Biochemist: The target is the HTH OST-type domain of dog Tudor domain-containing protein 7: KMDEVQNRIKEILNKHNNGIWISKLPHFYKELYKEELNQGILQQFEHWPHICTVEKPGSGGQDLLLYPAK

The starting antibody Fv, numbered sequentially along each chain, is: VH: QVQLVQSGAEVKKPGASVKVSCKASGYTSGWYYINWMRQAPGQGLEWMGWIMPKLEMPKYADKFQGRVTFTLDTSISTAYMELSRLRSDDTAVYYCARSEILMLNALDYWGQGTLVTVSS VL: DVVMTQSPLSLPVTLGQPASISCRSSQSVTHDDGDTYLHWYLQKPGQSPQLLIYKASNRFSGVPDRFSGSGSGTDFTLKISRVEAEDVGVYYCMQSLELPITFGQGTKLEIK

Structural biologist: All the structures and binding effects we discuss are computed, not measured.

Biochemist: Does the VH p.Ile101Pro + VL p.Asp32Ser mutant hold the target more tightly?

Structural biologist: Seemingly not; its predicted grip loosens greatly. VH Ile101 in CDR-H3 lies against target Ile22, Gln62, Asp63 and Leu64, while VL Asp32 in CDR-L1 has no steady partner. The mutant has no reliable placement. Proline may distort CDR-H3, though the two effects can't be separated.

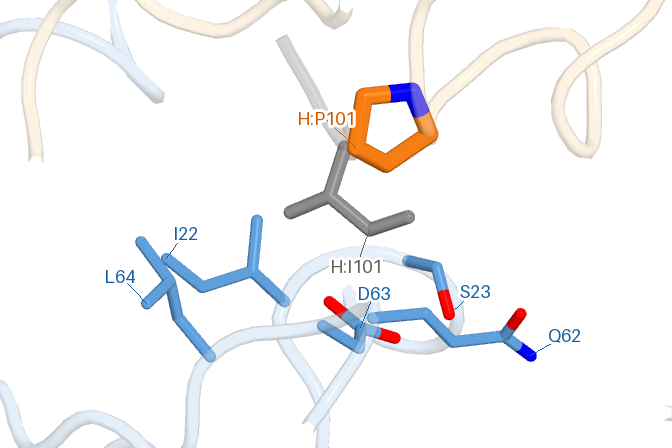
VH p.Ile101Pro is shown with the old side chain gray, the new one orange, and target Ile22, Gln62, Asp63 and Leu64 blue. In every panel, a dashed line is a polar contact in that particular model; a bond that most other predictions lack is treated as absent in the text.

Biochemist: Would swapping the baseline for VH p.Met57Trp improve our hit?

Structural biologist: No, it's predicted to be a lateral change. This CDR-H2 methionine makes no lasting contact. The broader tryptophan reaches target Lys56 and Gly60, but VH Trp31 loses target Glu46, perhaps cancelling the gain.

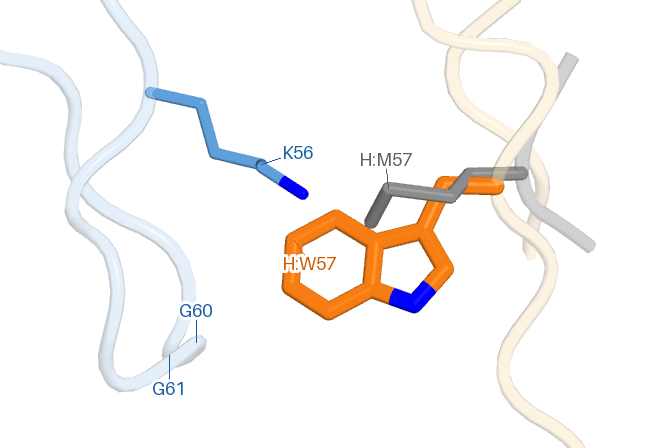
VH p.Met57Trp is shown with target Lys56, Gly60 and Gly61.

Biochemist: With VH p.Leu102Arg, would the binder hold on more firmly?

Structural biologist: No, far less firmly in the model. This CDR-H3 leucine nestles against target Ile22, Pro26 and Gln39. With arginine no dependable pose emerges, probably because that largely nonpolar patch accommodates a charge poorly.

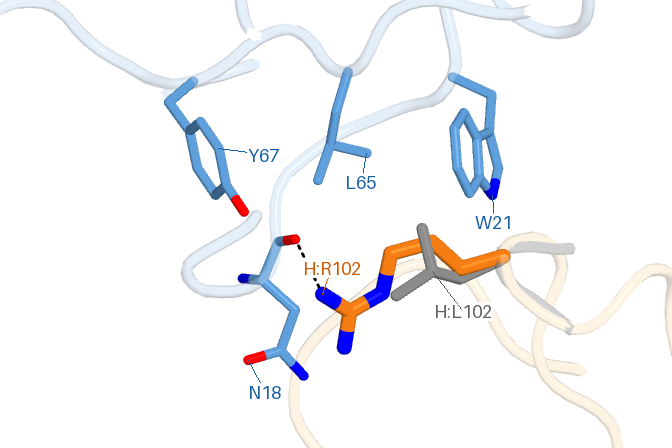
VH p.Leu102Arg is shown with the old binder overlaid on the new pose, beside target Asn18, Trp21, Leu65 and Tyr67.

Biochemist: Does VH p.Ile101Tyr + VL p.Ser96Asp make a better binder?

Structural biologist: No, a far worse one is predicted, with its position uncertain. Tyrosine may crowd the isoleucine's site by target Ile22. Aspartate may also disturb CDR-L3, where the backbone of VL Ser96 hydrogen-bonds to target Gln62.

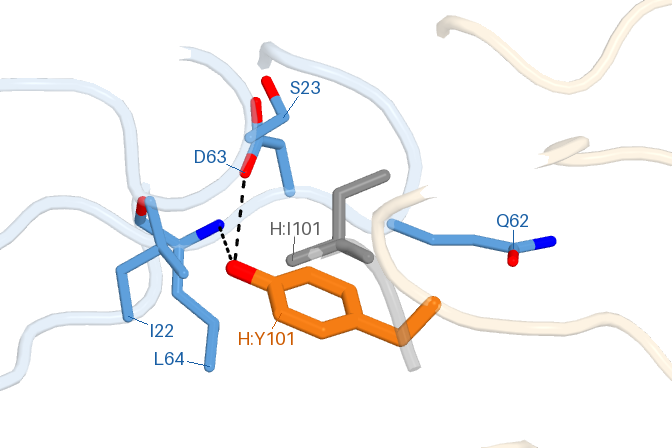
VH p.Ile101Tyr is shown with target Ile22, Gln62, Asp63 and Leu64.

Biochemist: Is VH p.Met57Trp + VH p.Asn105Gly tolerated without loss of affinity?

Structural biologist: Yes, with predicted affinity about unchanged. Tryptophan gains target Lys56 and Pro57, while glycine in CDR-H3 gives up the asparagine's hydrogen bond to target Gln62. That bond seems dispensable in this combination.

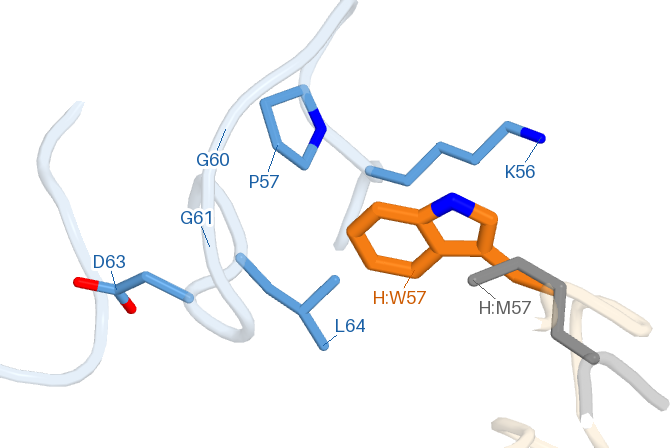
VH p.Met57Trp is shown with target Lys56 and Pro57.

Biochemist: Does VH p.Tyr27Leu + VH p.Trp31Ile tighten the grip?

Structural biologist: Seemingly not; the computed grip is far looser, with no trustworthy pose. In the baseline's CDR-H1, VH Tyr27 meets target Gln43, while VH Trp31 covers target Leu42, Val54 and Leu64 and hydrogen-bonds to target Glu46. Isoleucine lacks that breadth and the ring NH, though either substitution could be responsible.

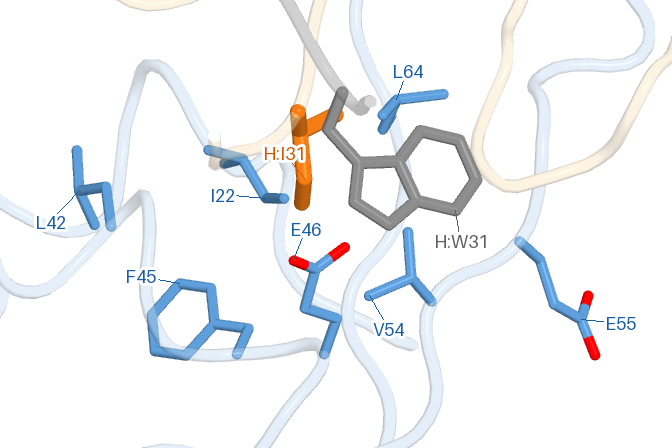
VH p.Trp31Ile is shown with target Leu42, Glu46, Val54 and Leu64.

Biochemist: Would moving to VH p.Tyr27Leu + VL p.Asp35Gln improve our hit?

Structural biologist: No, it's a large predicted setback, again without a settled placement. Neutral glutamine cannot keep the salt bridge from VL Asp35 in CDR-L1 to target Lys24. But this mutant shares VH p.Tyr27Leu with the previous one, so the missing tyrosine could explain both.

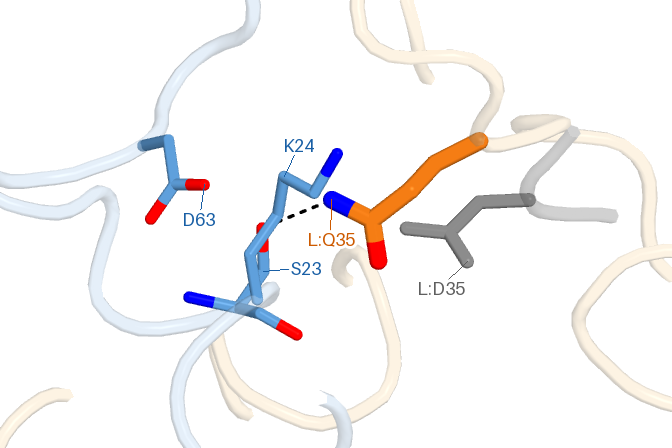
VL p.Asp35Gln is shown with target Ser23, Lys24 and Asp63.

Biochemist: Would VH p.Met57Trp + VL p.His31Asp give a firmer hold?

Structural biologist: Yes, far firmer by prediction, and this becomes the baseline. VL His31 has no steady partner, whereas aspartate forms a salt bridge to target Lys24, joining VL Asp33 and Asp35. The tryptophan only grazes target Lys56 and changes little alone, so the aspartate probably drives the gain.

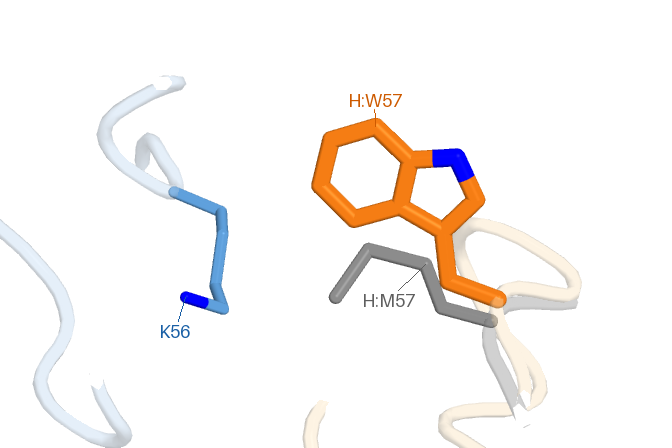
VH p.Met57Trp is shown with target Lys56.

Biochemist: Does VH p.Met103Gly + VL p.Ile101Tyr make this a better binder?

Structural biologist: No, it's modelled as much the same. Glycine removes a faint CDR-H3 contact with target Gln39. In CDR-L3, tyrosine reaches and hydrogen-bonds to target Gln62, unlike the isoleucine, but VH Ile101 loses that same residue, suggesting a trade.

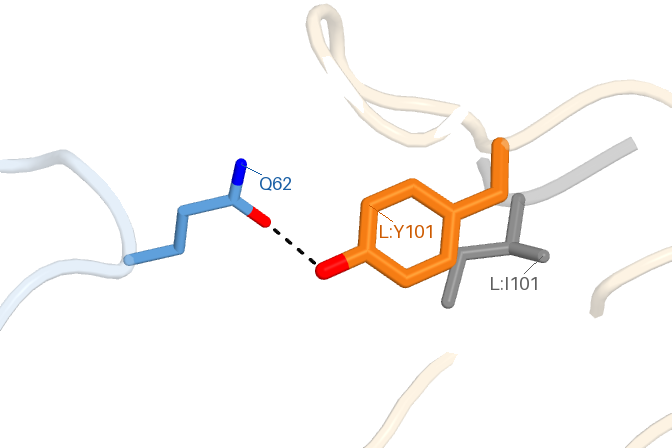
VL p.Ile101Tyr is shown with target Gln62.

Biochemist: Is VH p.Met52Leu + VH p.Pro58Glu tolerated?

Structural biologist: Yes, and predicted affinity even improves, so both CDR-H2 substitutions carry forward. Methionine leans on target Lys56, whereas leucine finds target Leu64, a natural hydrophobic partner. Neither residue at VH 58 steadily touches the target, but removing proline might relax the loop, so either substitution could contribute.

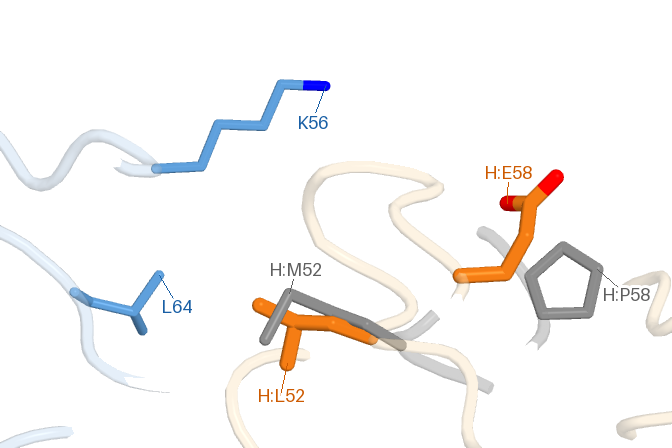
VH p.Met52Leu + VH p.Pro58Glu is shown with target Lys56 and Leu64.

Biochemist: Does the VH p.Glu100Thr mutant hold on more tightly?

Structural biologist: Seemingly yes; a slight predicted gain makes it the baseline. This CDR-H3 glutamate skims target Gln39 and Leu42, and threonine only the latter. A smaller, uncharged residue may let its neighbors settle: VH Leu102 gains target Ile41 and Leu42, and VH Met103 rests against target Gln39.

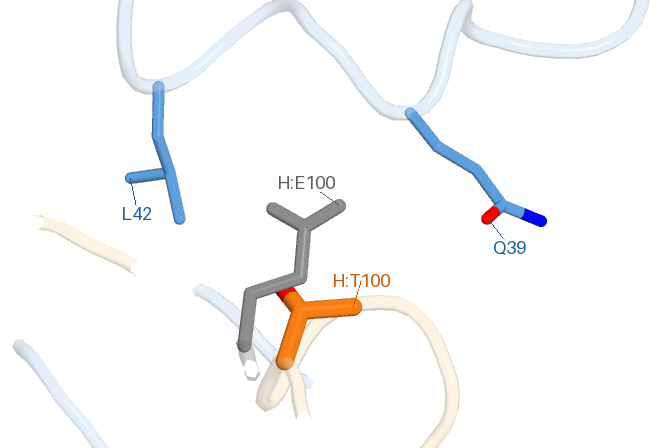
VH p.Glu100Thr is shown with target Gln39 and Leu42.

Biochemist: Would switching to VH p.Thr100Ser + VH p.Asn105Gln be an improvement?

Structural biologist: No, the prediction is a sideways step. Serine brushes target Leu42 as threonine does, and the longer glutamine keeps the hydrogen bond to target Gln62 while adding packing. Target Glu46 exchanges its bonds to VH Trp31 and Lys54 for others in CDR-H1.

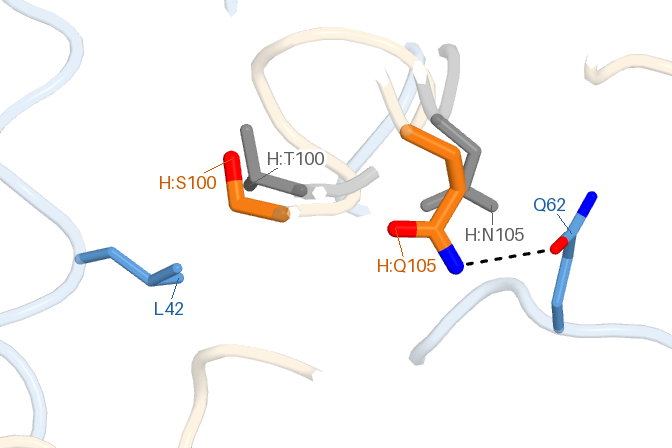
VH p.Thr100Ser + VH p.Asn105Gln is shown with target Leu42 and Gln62.

Biochemist: With VH p.Ile101Arg + VH p.Asn105Ser, would it hold more firmly?

Structural biologist: No, about as firmly as before in the model. Arginine gives up target Ile22 but forms a salt bridge with target Asp63 and a hydrogen bond with target Gln62. That may compensate for the shorter serine, which loses the asparagine's bond to the same glutamine.

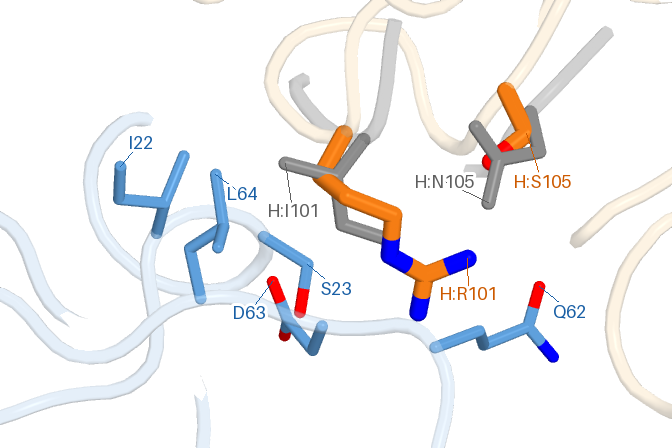
VH p.Ile101Arg + VH p.Asn105Ser is shown with target Ile22, Ser23, Gln62 and Asp63.

Biochemist: Does VH p.Lys59Tyr + VL p.Ser96His make a better binder?

Structural biologist: No, a slightly worse one is expected. Tyrosine loses the CDR-H2 lysine's glancing contact with target Gly60 and Gly61. Histidine engages target Gln62 through its side chain where serine uses its backbone. VH Trp57 loses target Gln62 and Leu64, possibly through crowding.

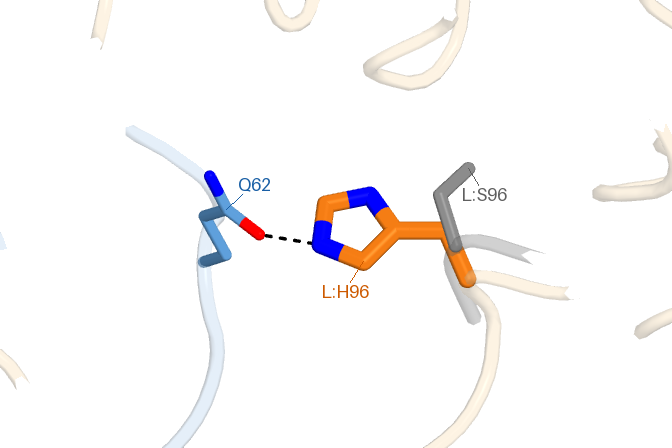
VL p.Ser96His is shown with target Gln62.

Biochemist: Is VH p.Gly30Thr + VH p.Ile34Met tolerated without losing affinity?

Structural biologist: Yes, computed affinity stays similar. Neither original CDR-H1 residue has a steady target partner. Threonine merely brushes target Gln43 and Glu46, and methionine adds no contact.

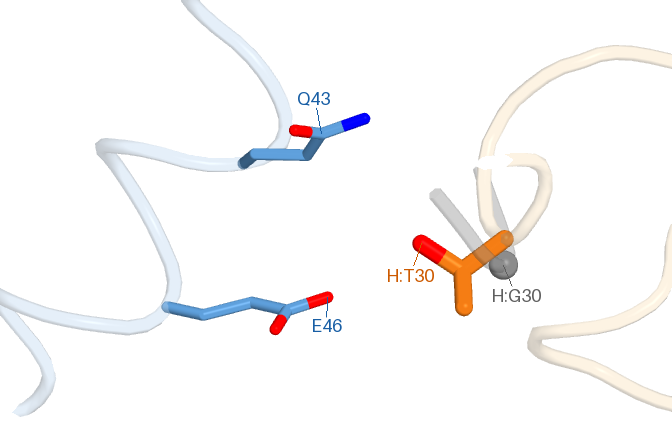
VH p.Gly30Thr is shown with target Gln43 and Glu46.

Biochemist: Does VH p.Leu102Phe grip more tightly?

Structural biologist: Seemingly not; its predicted grip stays similar. Phenylalanine covers target Ile22, Pro26, Gln39, Ile41 and Leu42, just as leucine does. Considering the arginine mutant too, nonpolar character appears to matter more than exact shape.

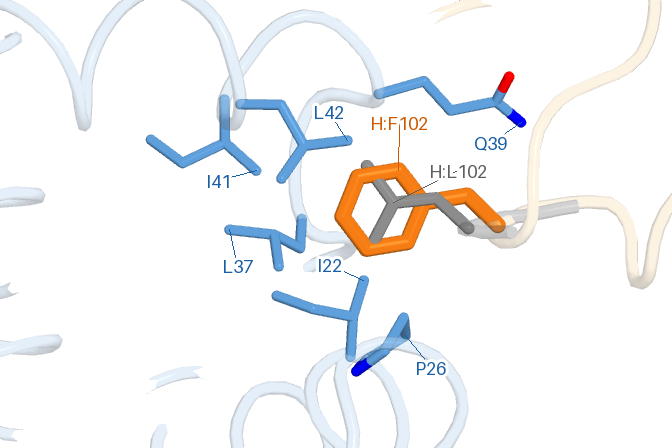
VH p.Leu102Phe is shown with target Ile22, Pro26, Gln39, Ile41 and Leu42.

Biochemist: Would replacing the baseline with VH p.Trp57Pro improve our hit?

Structural biologist: No, it's a predicted setback. In this baseline the tryptophan spans target Lys56, Pro57, Gly61, Gln62 and Leu64, and proline keeps none of them. Since methionine does about as well as tryptophan in the starting design, proline's backbone constraint may also contribute.

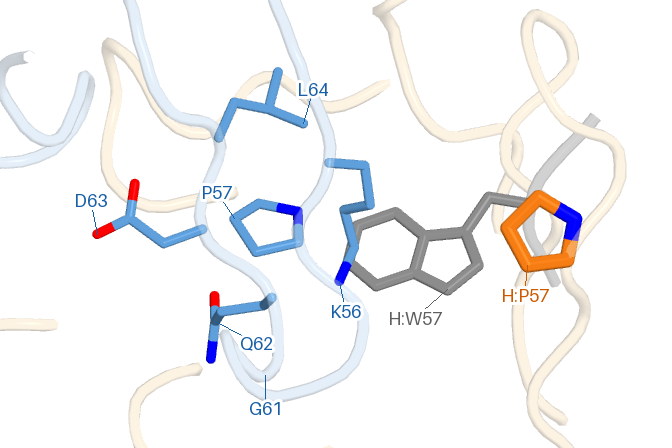
VH p.Trp57Pro is shown with target Lys56, Pro57, Gly61, Gln62 and Leu64.

Biochemist: Would the binder hold more firmly with VH p.Leu52Ile + VL p.Leu99Tyr?

Structural biologist: No, far less firmly by prediction. In CDR-L3, VL Leu99 rests against target Gln62, and tyrosine adds hydrogen bonds to the backbone of target Gly61 and Gln62. Yet isoleucine scarcely reaches the VH leucine's partner, target Leu64, and VH Trp31 loses target Glu46 and Leu64. Those losses may outweigh the new bonds, whichever substitution causes them.

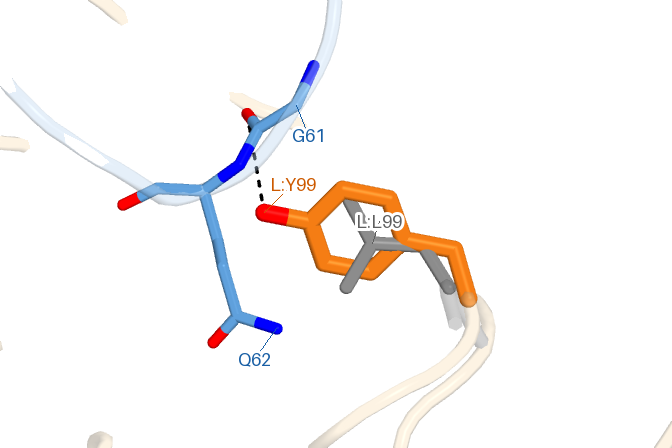
VL p.Leu99Tyr is shown with target Gly61 and Gln62.

Biochemist: Does VH p.Leu104Gly + VL p.Ile101Tyr make it a better binder?

Structural biologist: No, the model gives a worse one. Tyrosine turns a marginal contact with target Gln62 into packing and a hydrogen bond, but glycine loses the leucine's contact with target Ser23 and may slacken CDR-H3. The tyrosine is tolerated in its earlier pairing, making glycine the likelier cause.

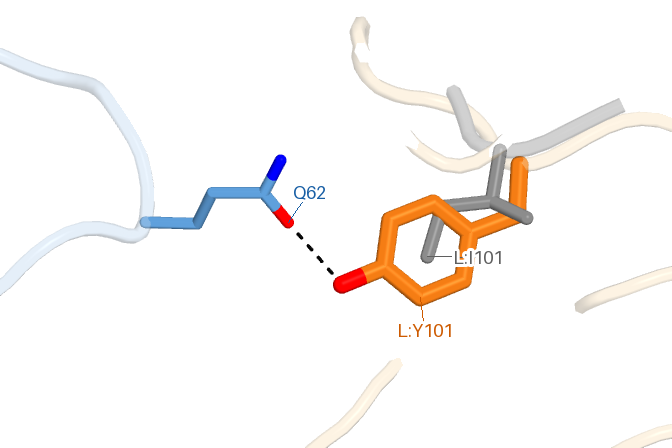
VL p.Ile101Tyr is shown with target Gln62.

Biochemist: Which design is best overall?

Structural biologist: The one carrying VH p.Met52Leu + VH p.Met57Trp + VH p.Pro58Glu + VH p.Glu100Thr + VL p.His31Asp. It has a confidently modelled interface and is predicted to bind far better than the start: VH: QVQLVQSGAEVKKPGASVKVSCKASGYTSGWYYINWMRQAPGQGLEWMGWILPKLEWEKYADKFQGRVTFTLDTSISTAYMELSRLRSDDTAVYYCARSTILMLNALDYWGQGTLVTVSS VL: DVVMTQSPLSLPVTLGQPASISCRSSQSVTDDDGDTYLHWYLQKPGQSPQLLIYKASNRFSGVPDRFSGSGSGTDFTLKISRVEAEDVGVYYCMQSLELPITFGQGTKLEIK

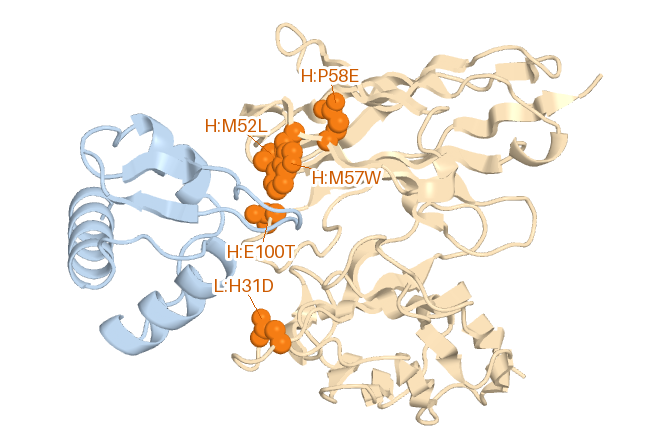
The final complex is shown with the target pale blue, the binder pale orange, and side chains that differ from the start as orange spheres.

Biochemist: What does this target want from a binder?

Structural biologist: The predictions favor acidic side chains at VL 31, 33 and 35 around target Lys24, and leucine or phenylalanine at VH 102 on the patch around target Ile22 and Pro26. They favor VH Trp31, Leu52 and Trp57 packed around target Leu64, with VH Tyr27 kept beside target Gln43 and VH Leu104 beside target Ser23. A small, neutral residue at VH 100 helps slightly. Isoleucine suits VH 101, though arginine reaching target Asp63 is tolerated alongside VH Ser105.

They argue against arginine at VH 102 and proline at VH 57. Paired substitutions also cast doubt on proline or tyrosine at VH 101 and on removing the aromatic rings at VH 27 and 31. Extra hydrogen bonds around target Gln62 bring no predicted gain in the VL substitutions that add them, so they are a poor reason to sacrifice packing.